# A nanobody against a DUF1934 protein

An aspartate on one strand of the target, a DUF1934 domain-containing protein from Bacillota, draws in side chains from both CDR1 and CDR2 of the starting nanobody. CDR3 lies nearby, across a sheet rich in leucine, methionine and tyrosine. All structures and outcomes here are computed predictions of the interface, not measurements.

Target sequence: MEGNVKVHVESRTRLPDMEDVLHFRGSGTLERTPSGWQLRYQARSDEDGSLMTSELWLEDCGCVTLRSGNSYRMRLDPAAPTALHLPTEEGVLALDVAAHELLWELEQEEQGHITLDYSLHMGQTPVSALTVRLELYQE

Starting nanobody: EVQLVESGGGLVQPGGSLRLSCAASGGTKSISITGWFRQAPGKEREFVAAINRKKGKTAYADSVKGRFTISADNSKNTAYLQMNSLKPEDTAVYYCAKISDGVFYDWGQGTLVTVSS

Predicted complex (target, then binder):
Amino acid sequence: MEGNVKVHVESRTRLPDMEDVLHFRGSGTLERTPSGWQLRYQARSDEDGSLMTSELWLEDCGCVTLRSGNSYRMRLDPAAPTALHLPTEEGVLALDVAAHELLWELEQEEQGHITLDYSLHMGQTPVSALTVRLELYQE
Amino acid sequence: EVQLVESGGGLVQPGGSLRLSCAASGGTKSISITGWFRQAPGKEREFVAAINRKKGKTAYADSVKGRFTISADNSKNTAYLQMNSLKPEDTAVYYCAKISDGVFYDWGQGTLVTVSS
């Protein structure tokens, strides 16, 4: 599956005793690279119409790099925790990123699936757990 | 770009109350959860409370349950943290943050709360 795609995104965020689900719909491009796949897309929230621009690098080794617009860039590694660094007025805030399950099926011609399951921690304090599901459709 | 401004910090005696505000300005994003965190000198930043602004669901750290109440006024794009029965161990800089794309992003600059006799 390569070229122009429609993208449906379900992003589920969990905290202790609460969760929220956001849905985005949009379009982008999917490319096969020497080491995996690259997805670039823009999508709008069903809930309030806000725009998300995102890029995913899906490595054949099982790691994922996610860039969310100009806001942040995050590496997901199922073998080891990684760090997300956010600038603040007090310097750089580091969040620990624990990847749990990173799966994709993109070889089919008509439909593709990506699932990213990970959690964010501030030191030992859990901040959130996320499950992001993308469905891709060949245009 | 979204900017967050915390306010309402100050000096208060043990047993007192304060109300913190987290006002957002700038563009609209898919923001459903706003959180409060705090950091005492020499300690890690820790979770205090969160609210899902659209559904009204709340969560609290055990150390503040029953004493702190988080709320939101969506017409003003503002979240509030009502802090009652304050203790010296509540002394910290309090930060708010909003989730964007599943990550707590758009952190404020912090507001200092000091609880002492």

Numbering is sequential along each chain, with no antibody scheme. Mutations are always in the binder, and each design is compared with the parent sequence, the best so far.

## CDR3 against the sheet

The first design is K55F/G102S. Binder Lys55 forms a salt bridge with that aspartate, target Asp20, while Gly102 only grazes Thr13, Leu120, Ser128 and Leu130. The pair is predicted to weaken binding and is dropped. No reliable pose emerges; losing the charge pair may matter, but the mutations cannot be separated.

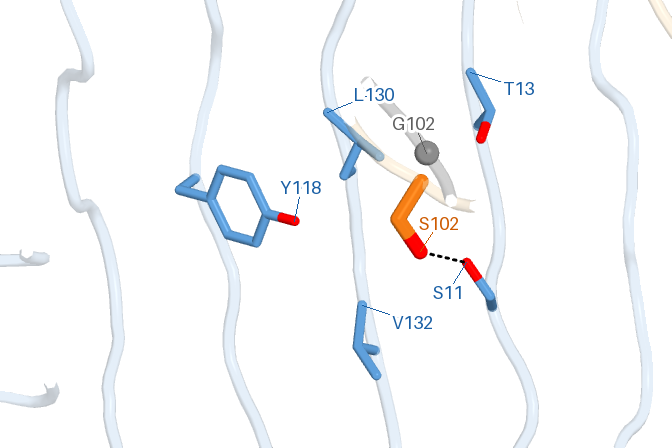
G102S near target Ser11, Thr13 and Tyr118, with the old side chain gray, the new one orange and target residues blue. Throughout, dashed lines are the polar contacts of just the one model drawn; the text goes by what most predictions agree on, which may be fewer bonds.

G102F/Y105E changes the same glycine along with Tyr105, which rests on target Ser71 and Leu86. This design is predicted to bind better and becomes the parent sequence. Phe102 lies against target Met52, Leu66 and Val132, and its backbone hydrogen-bonds to Tyr118. Glu105 hydrogen-bonds to Ser71 and leans on Tyr72. Filling a hydrophobic pocket is a plausible gain, though either mutation could contribute.

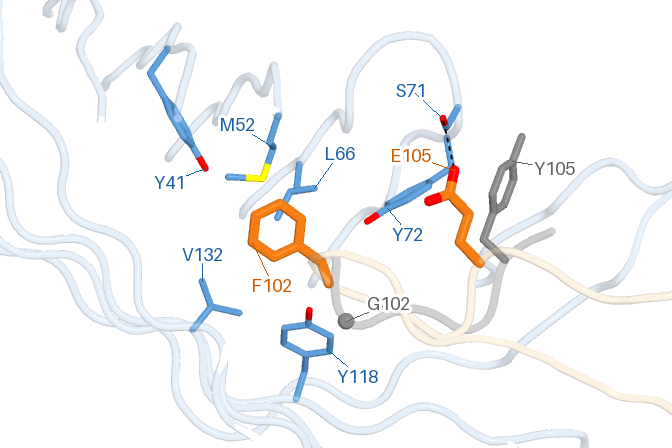
G102F/Y105E among target Met52, Leu66, Ser71, Tyr72 and Val132.

I99F/F102I replaces Ile99, which touches target Thr13, and the ring now in the pocket. It is expected to be a much weaker binder. Phe99 reaches target Leu15, Val127 and Ser128, but Ile102 loses Val132, and binder Asp101 loses hydrogen bonds to Ser68 and Tyr72. A poorly filled pocket, crowding at 99, or both may be responsible.

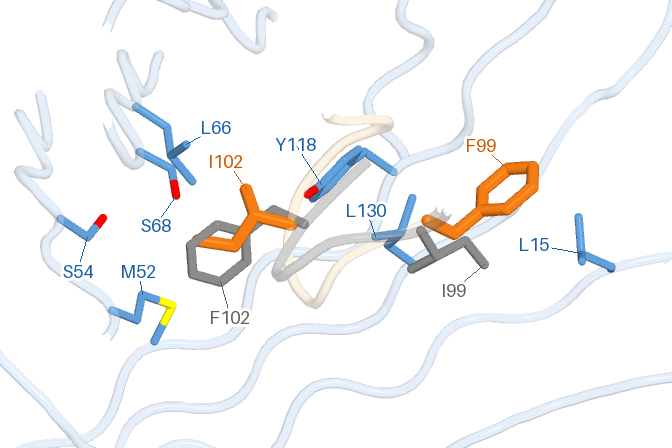
I99F/F102I with target Leu15, Met52, Leu66 and Tyr118.

F102L alters only the residue seated on target Met52, Leu66 and Val132. It is predicted to destabilize the complex, so phenylalanine stays. Leucine keeps those partners and the backbone bond, yet neighboring Asp101 loses target Met52 and Ser68. Hydrophobicity alone seems insufficient: a flat ring may fit the pocket and position the loop better.

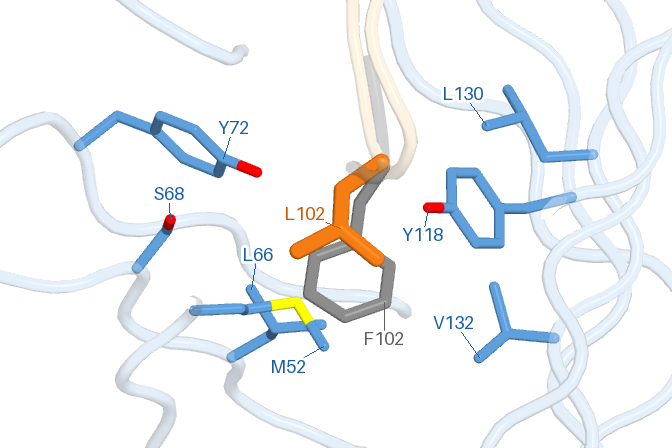
F102L beside target Met52, Leu66, Tyr118 and Val132.

I99H exchanges the isoleucine on target Thr13 for histidine. The change is predicted to strengthen binding and is carried forward. His99 touches the same threonine, so the contacts do not explain the gain. A compact, polar ring may suit a spot bordered by the hydroxyls of Thr13 and Ser128.

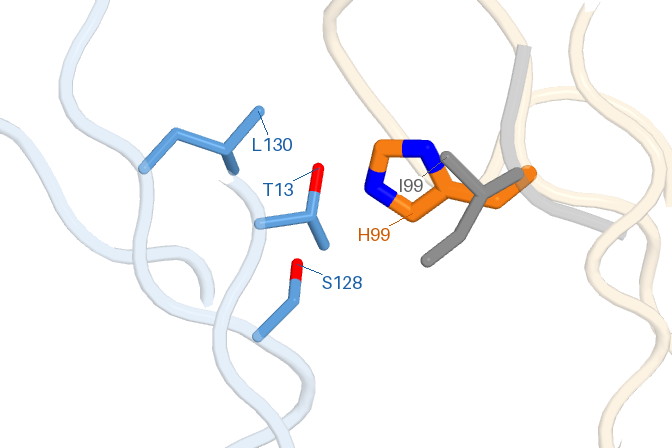
I99H near target Thr13, Ser128 and Leu130.

## The patch around target Leu15 and Val127

In F104Y/E105N, the outgoing Phe104 covers target Leu15, Val127 and Ser128, and Glu105 is hydrogen-bonded to Ser71. Predicted binding is about the same, and the parent sequence stands. Tyr104 keeps only Val127 and Asn105 only Tyr72, while framework Arg45 and Tyr95 engage target Glu90. These gains may offset the losses.

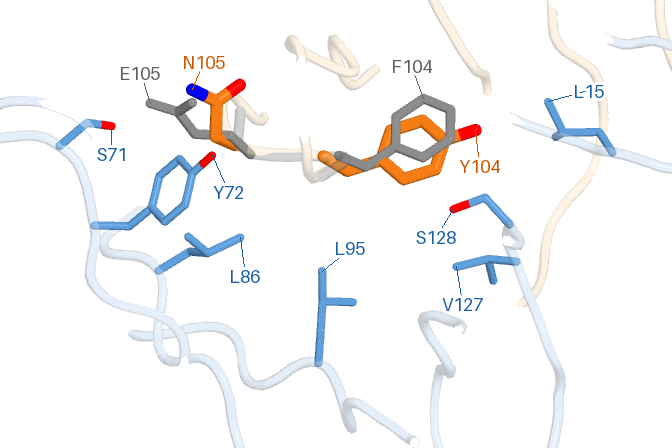
F104Y/E105N with target Leu15, Ser71, Tyr72 and Val127.

F104L puts an aliphatic side chain where the ring meets target Leu15, Val127 and Ser128. This design is predicted to bind worse. Leu104 merely brushes Leu120, Val127 and Ser128, and a new salt bridge from binder Lys54 to Asp20 does not compensate. Leucine probably cannot span the patch.

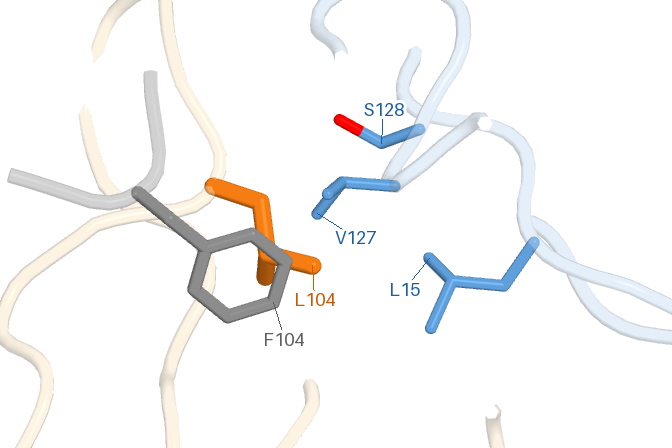
F104L facing target Leu15, Val127 and Ser128.

F104H offers the same three target residues a smaller, more polar ring. It is expected to hurt considerably. The model finds no dependable pose, so new contacts cannot be read. Aromaticity without phenylalanine's size and hydrophobicity appears inadequate here.

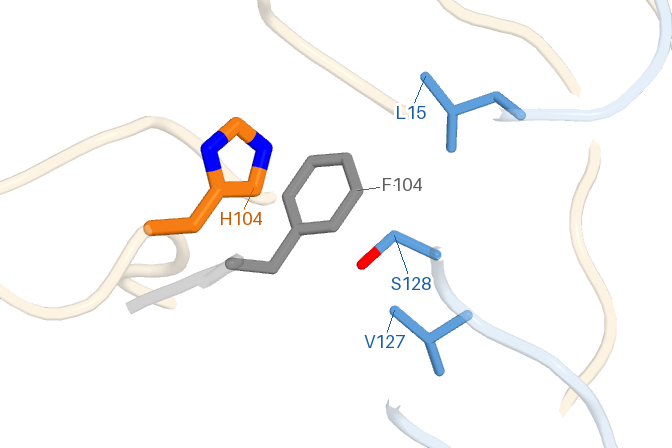
F104H laid onto the earlier design's pose, beside target Leu15, Val127 and Ser128.

F104T swaps the ring on that patch for a short, branched side chain with a hydroxyl. Binding is predicted to weaken sharply, again without a trustworthy pose. Threonine would likely leave target Leu15 and Val127 uncovered. Phe104 remains in the parent sequence.

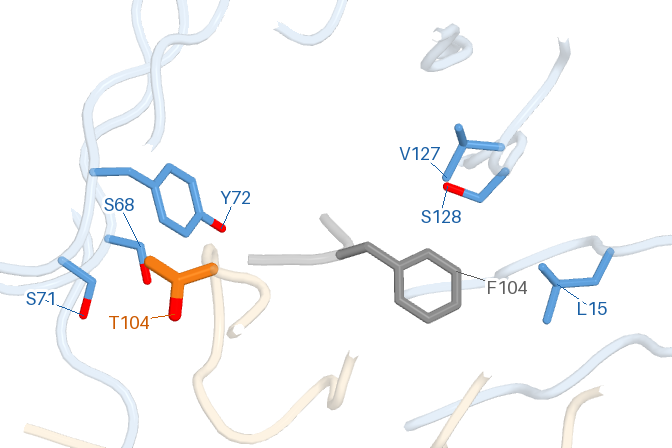
F104T laid onto the earlier design's pose, near target Leu15, Val127 and Ser128.

## In and around the CDR3 footprint

S100W/E105W replaces Ser100, in faint contact with target Tyr72, and Glu105, which touches both Ser71 and Tyr72. The result is expected to be a weaker binder. Trp100 only skims target Leu22 and Phe24, Trp105 only skims Leu86, and the bond to Ser71 is gone. Neither indole seems to find a cavity to fill.

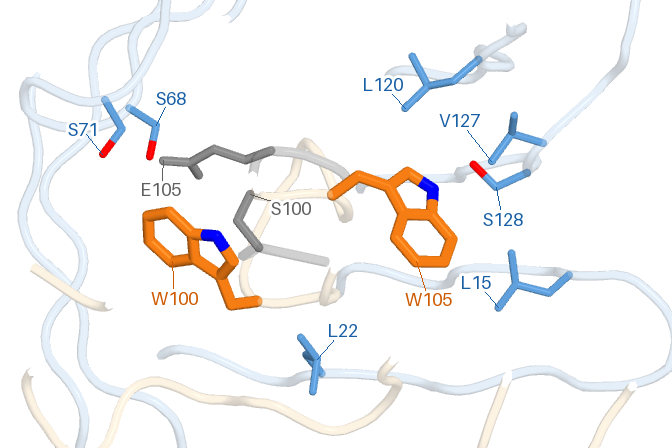
S100W/E105W with target Leu22, Ser68 and Ser71.

A50W enlarges a CDR2 alanine that sits against target Met18. It is predicted to destabilize the complex, and alanine is kept. Trp50 adds contact with target Leu15, but binder Phe104 loses that same leucine and Asp101 loses its bond to Ser68. The tryptophan may compete for surface that CDR3 already uses.

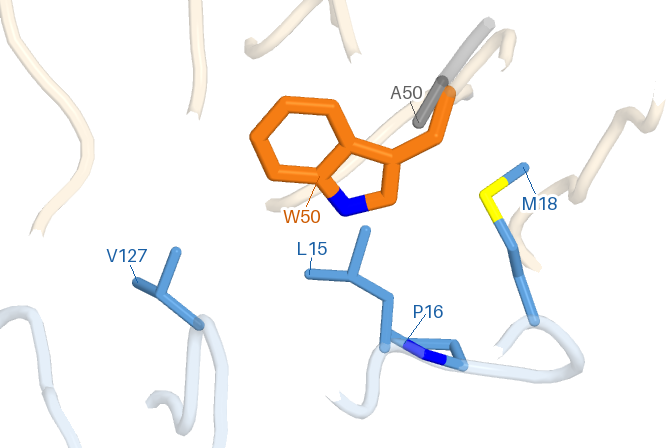
A50W near target Leu15, Pro16 and Met18.

I31S changes a CDR1 isoleucine with no consistent target contact. It is expected to help and joins the parent sequence. Ser31 lies only at the fringe of target Asp20 and Leu22, and binder Asp101 gives up its bonds to Ser68 and Tyr72. The contacts do not account for the improvement; an effect on loop shape is possible.

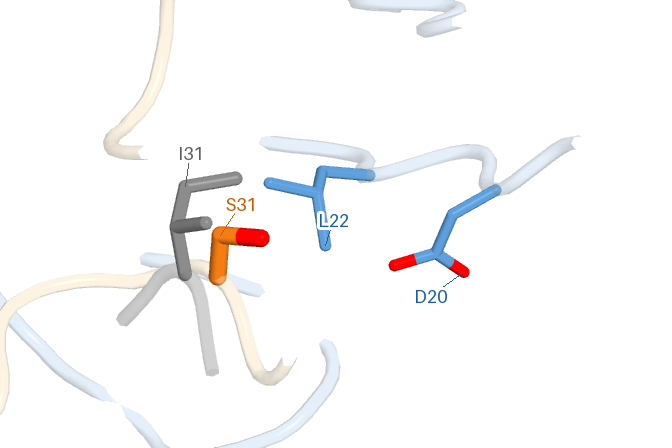
I31S beside target Asp20 and Leu22.

F102H revisits the ring enclosed by target Met52, Leu66 and Val132. Predicted binding is essentially unchanged, so Phe102 stays. Histidine loses Met52 but keeps the other contacts and adds a side-chain hydrogen bond to Tyr118. Since leucine fares worse here, the pocket seems to favor a planar ring and to accept polarity that finds a partner.

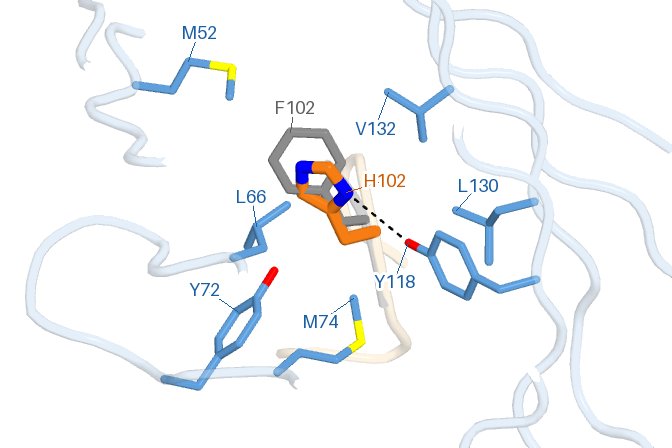
F102H among target Met52, Leu66, Tyr118 and Val132.

S100D/V103I changes the serine near target Tyr72 together with Val103, which nestles among Tyr72, Met74, Leu84 and Leu120. The pair is predicted to stabilize the complex and is adopted. Asp100 rests against Tyr72 and hydrogen-bonds to it, while Ile103 keeps valine's partners and also reaches Leu86. A carboxylate suits a tyrosine hydroxyl, and an extra carbon may fill the hollow better, but their shares are unknown.

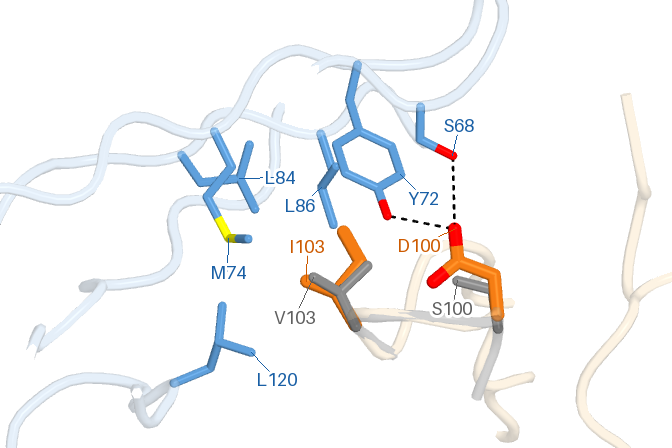
S100D/V103I with target Tyr72, Met74, Leu84, Leu86 and Leu120.

## The acidic edge and the adjoining sheet

N52R lengthens a CDR2 residue that hydrogen-bonds to target Asp20. It is expected to make little difference and is not retained. Arg52 forms salt bridges with target Asp20 and Glu47, but binder Lys55 loses its bridge to Asp20 and Lys54 its bridge to Asp48. The arginine appears to trade one set of charge pairs for another.

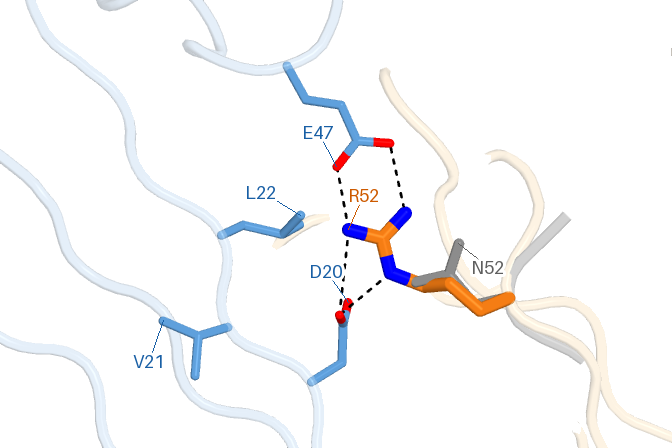
N52R near target Asp20 and Glu47.

D100W/F104V removes the aspartate bonded to target Tyr72 and the ring over Leu15, Val127 and Ser128. This design is predicted to bind far worse. Trp100 scarcely reaches target Leu51, Val104 rests on Leu120 instead of the patch, and binder Asn52 loses Asp20. The outcome fits the other losses of the ring at 104, though tryptophan may add to the cost.

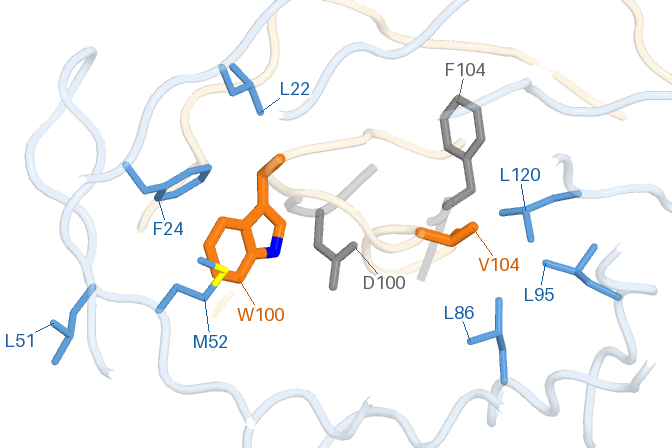
D100W/F104V with target Leu51, Met52 and Leu120.

N52R/K54L replaces both the asparagine bonded to target Asp20 and the lysine paired with Asp48. Predicted binding stays about level, leaving the parent sequence in place. Arg52 again bridges Asp20 and Glu47 as Lys55 lets go, Leu54 lies against Glu47, and binder Arg53 takes over Asp48. These basic residues seem able to stand in for one another.

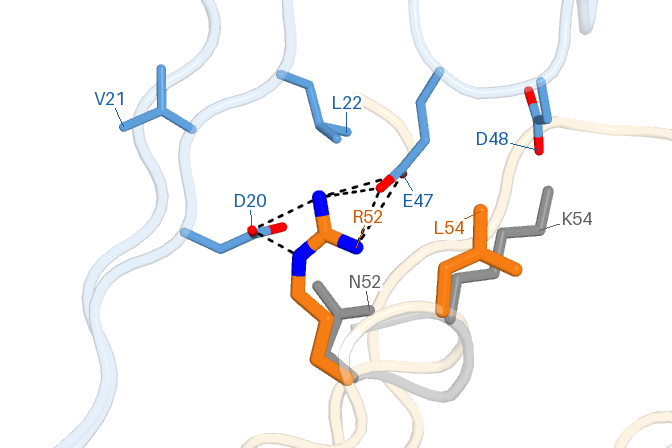
N52R/K54L beside target Asp20, Glu47 and Asp48.

## What the target wants

The best design carries I31S/I99H/S100D/G102F/V103I/Y105E. It is predicted to bind far better than the starting nanobody, with a confidently modelled interface.

Final sequence: EVQLVESGGGLVQPGGSLRLSCAASGGTKSSSITGWFRQAPGKEREFVAAINRKKGKTAYADSVKGRFTISADNSKNTAYLQMNSLKPEDTAVYYCAKHDDFIFEDWGQGTLVTVSS

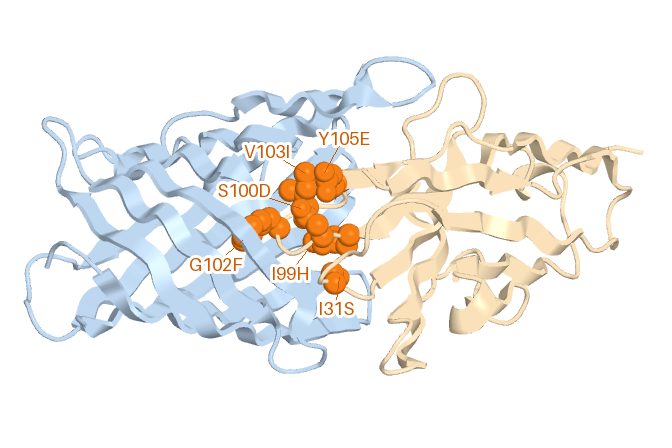
The whole final complex, with the target pale blue, the binder pale orange and side chains that differ from the start as orange spheres.

The predictions favor an interface built on binder positions 102 to 104. Position 102 wants a flat ring, phenylalanine or histidine, against target Leu66 and Val132. Isoleucine at 103 fits the hollow by target Met74, Leu84 and Leu86. Position 104 wants a large hydrophobic ring over target Leu15 and Val127: phenylalanine, or possibly tyrosine, which is tested only in a pair.

Around this core, the predictions favor polar side chains: histidine at 99 by target Thr13, serine at 31, and acids at 100 and 105 facing target Tyr72 and Ser71, although neither acid is introduced alone. Basic CDR2 residues complement target Asp20 and Asp48, but adding another brings no predicted gain.

The changes to avoid are aliphatic residues at 102, smaller side chains at 104 and tryptophan at 50. Tryptophan at 100 or 105 and phenylalanine at 55 or 99 are also suspect, though they appear only alongside other mutations.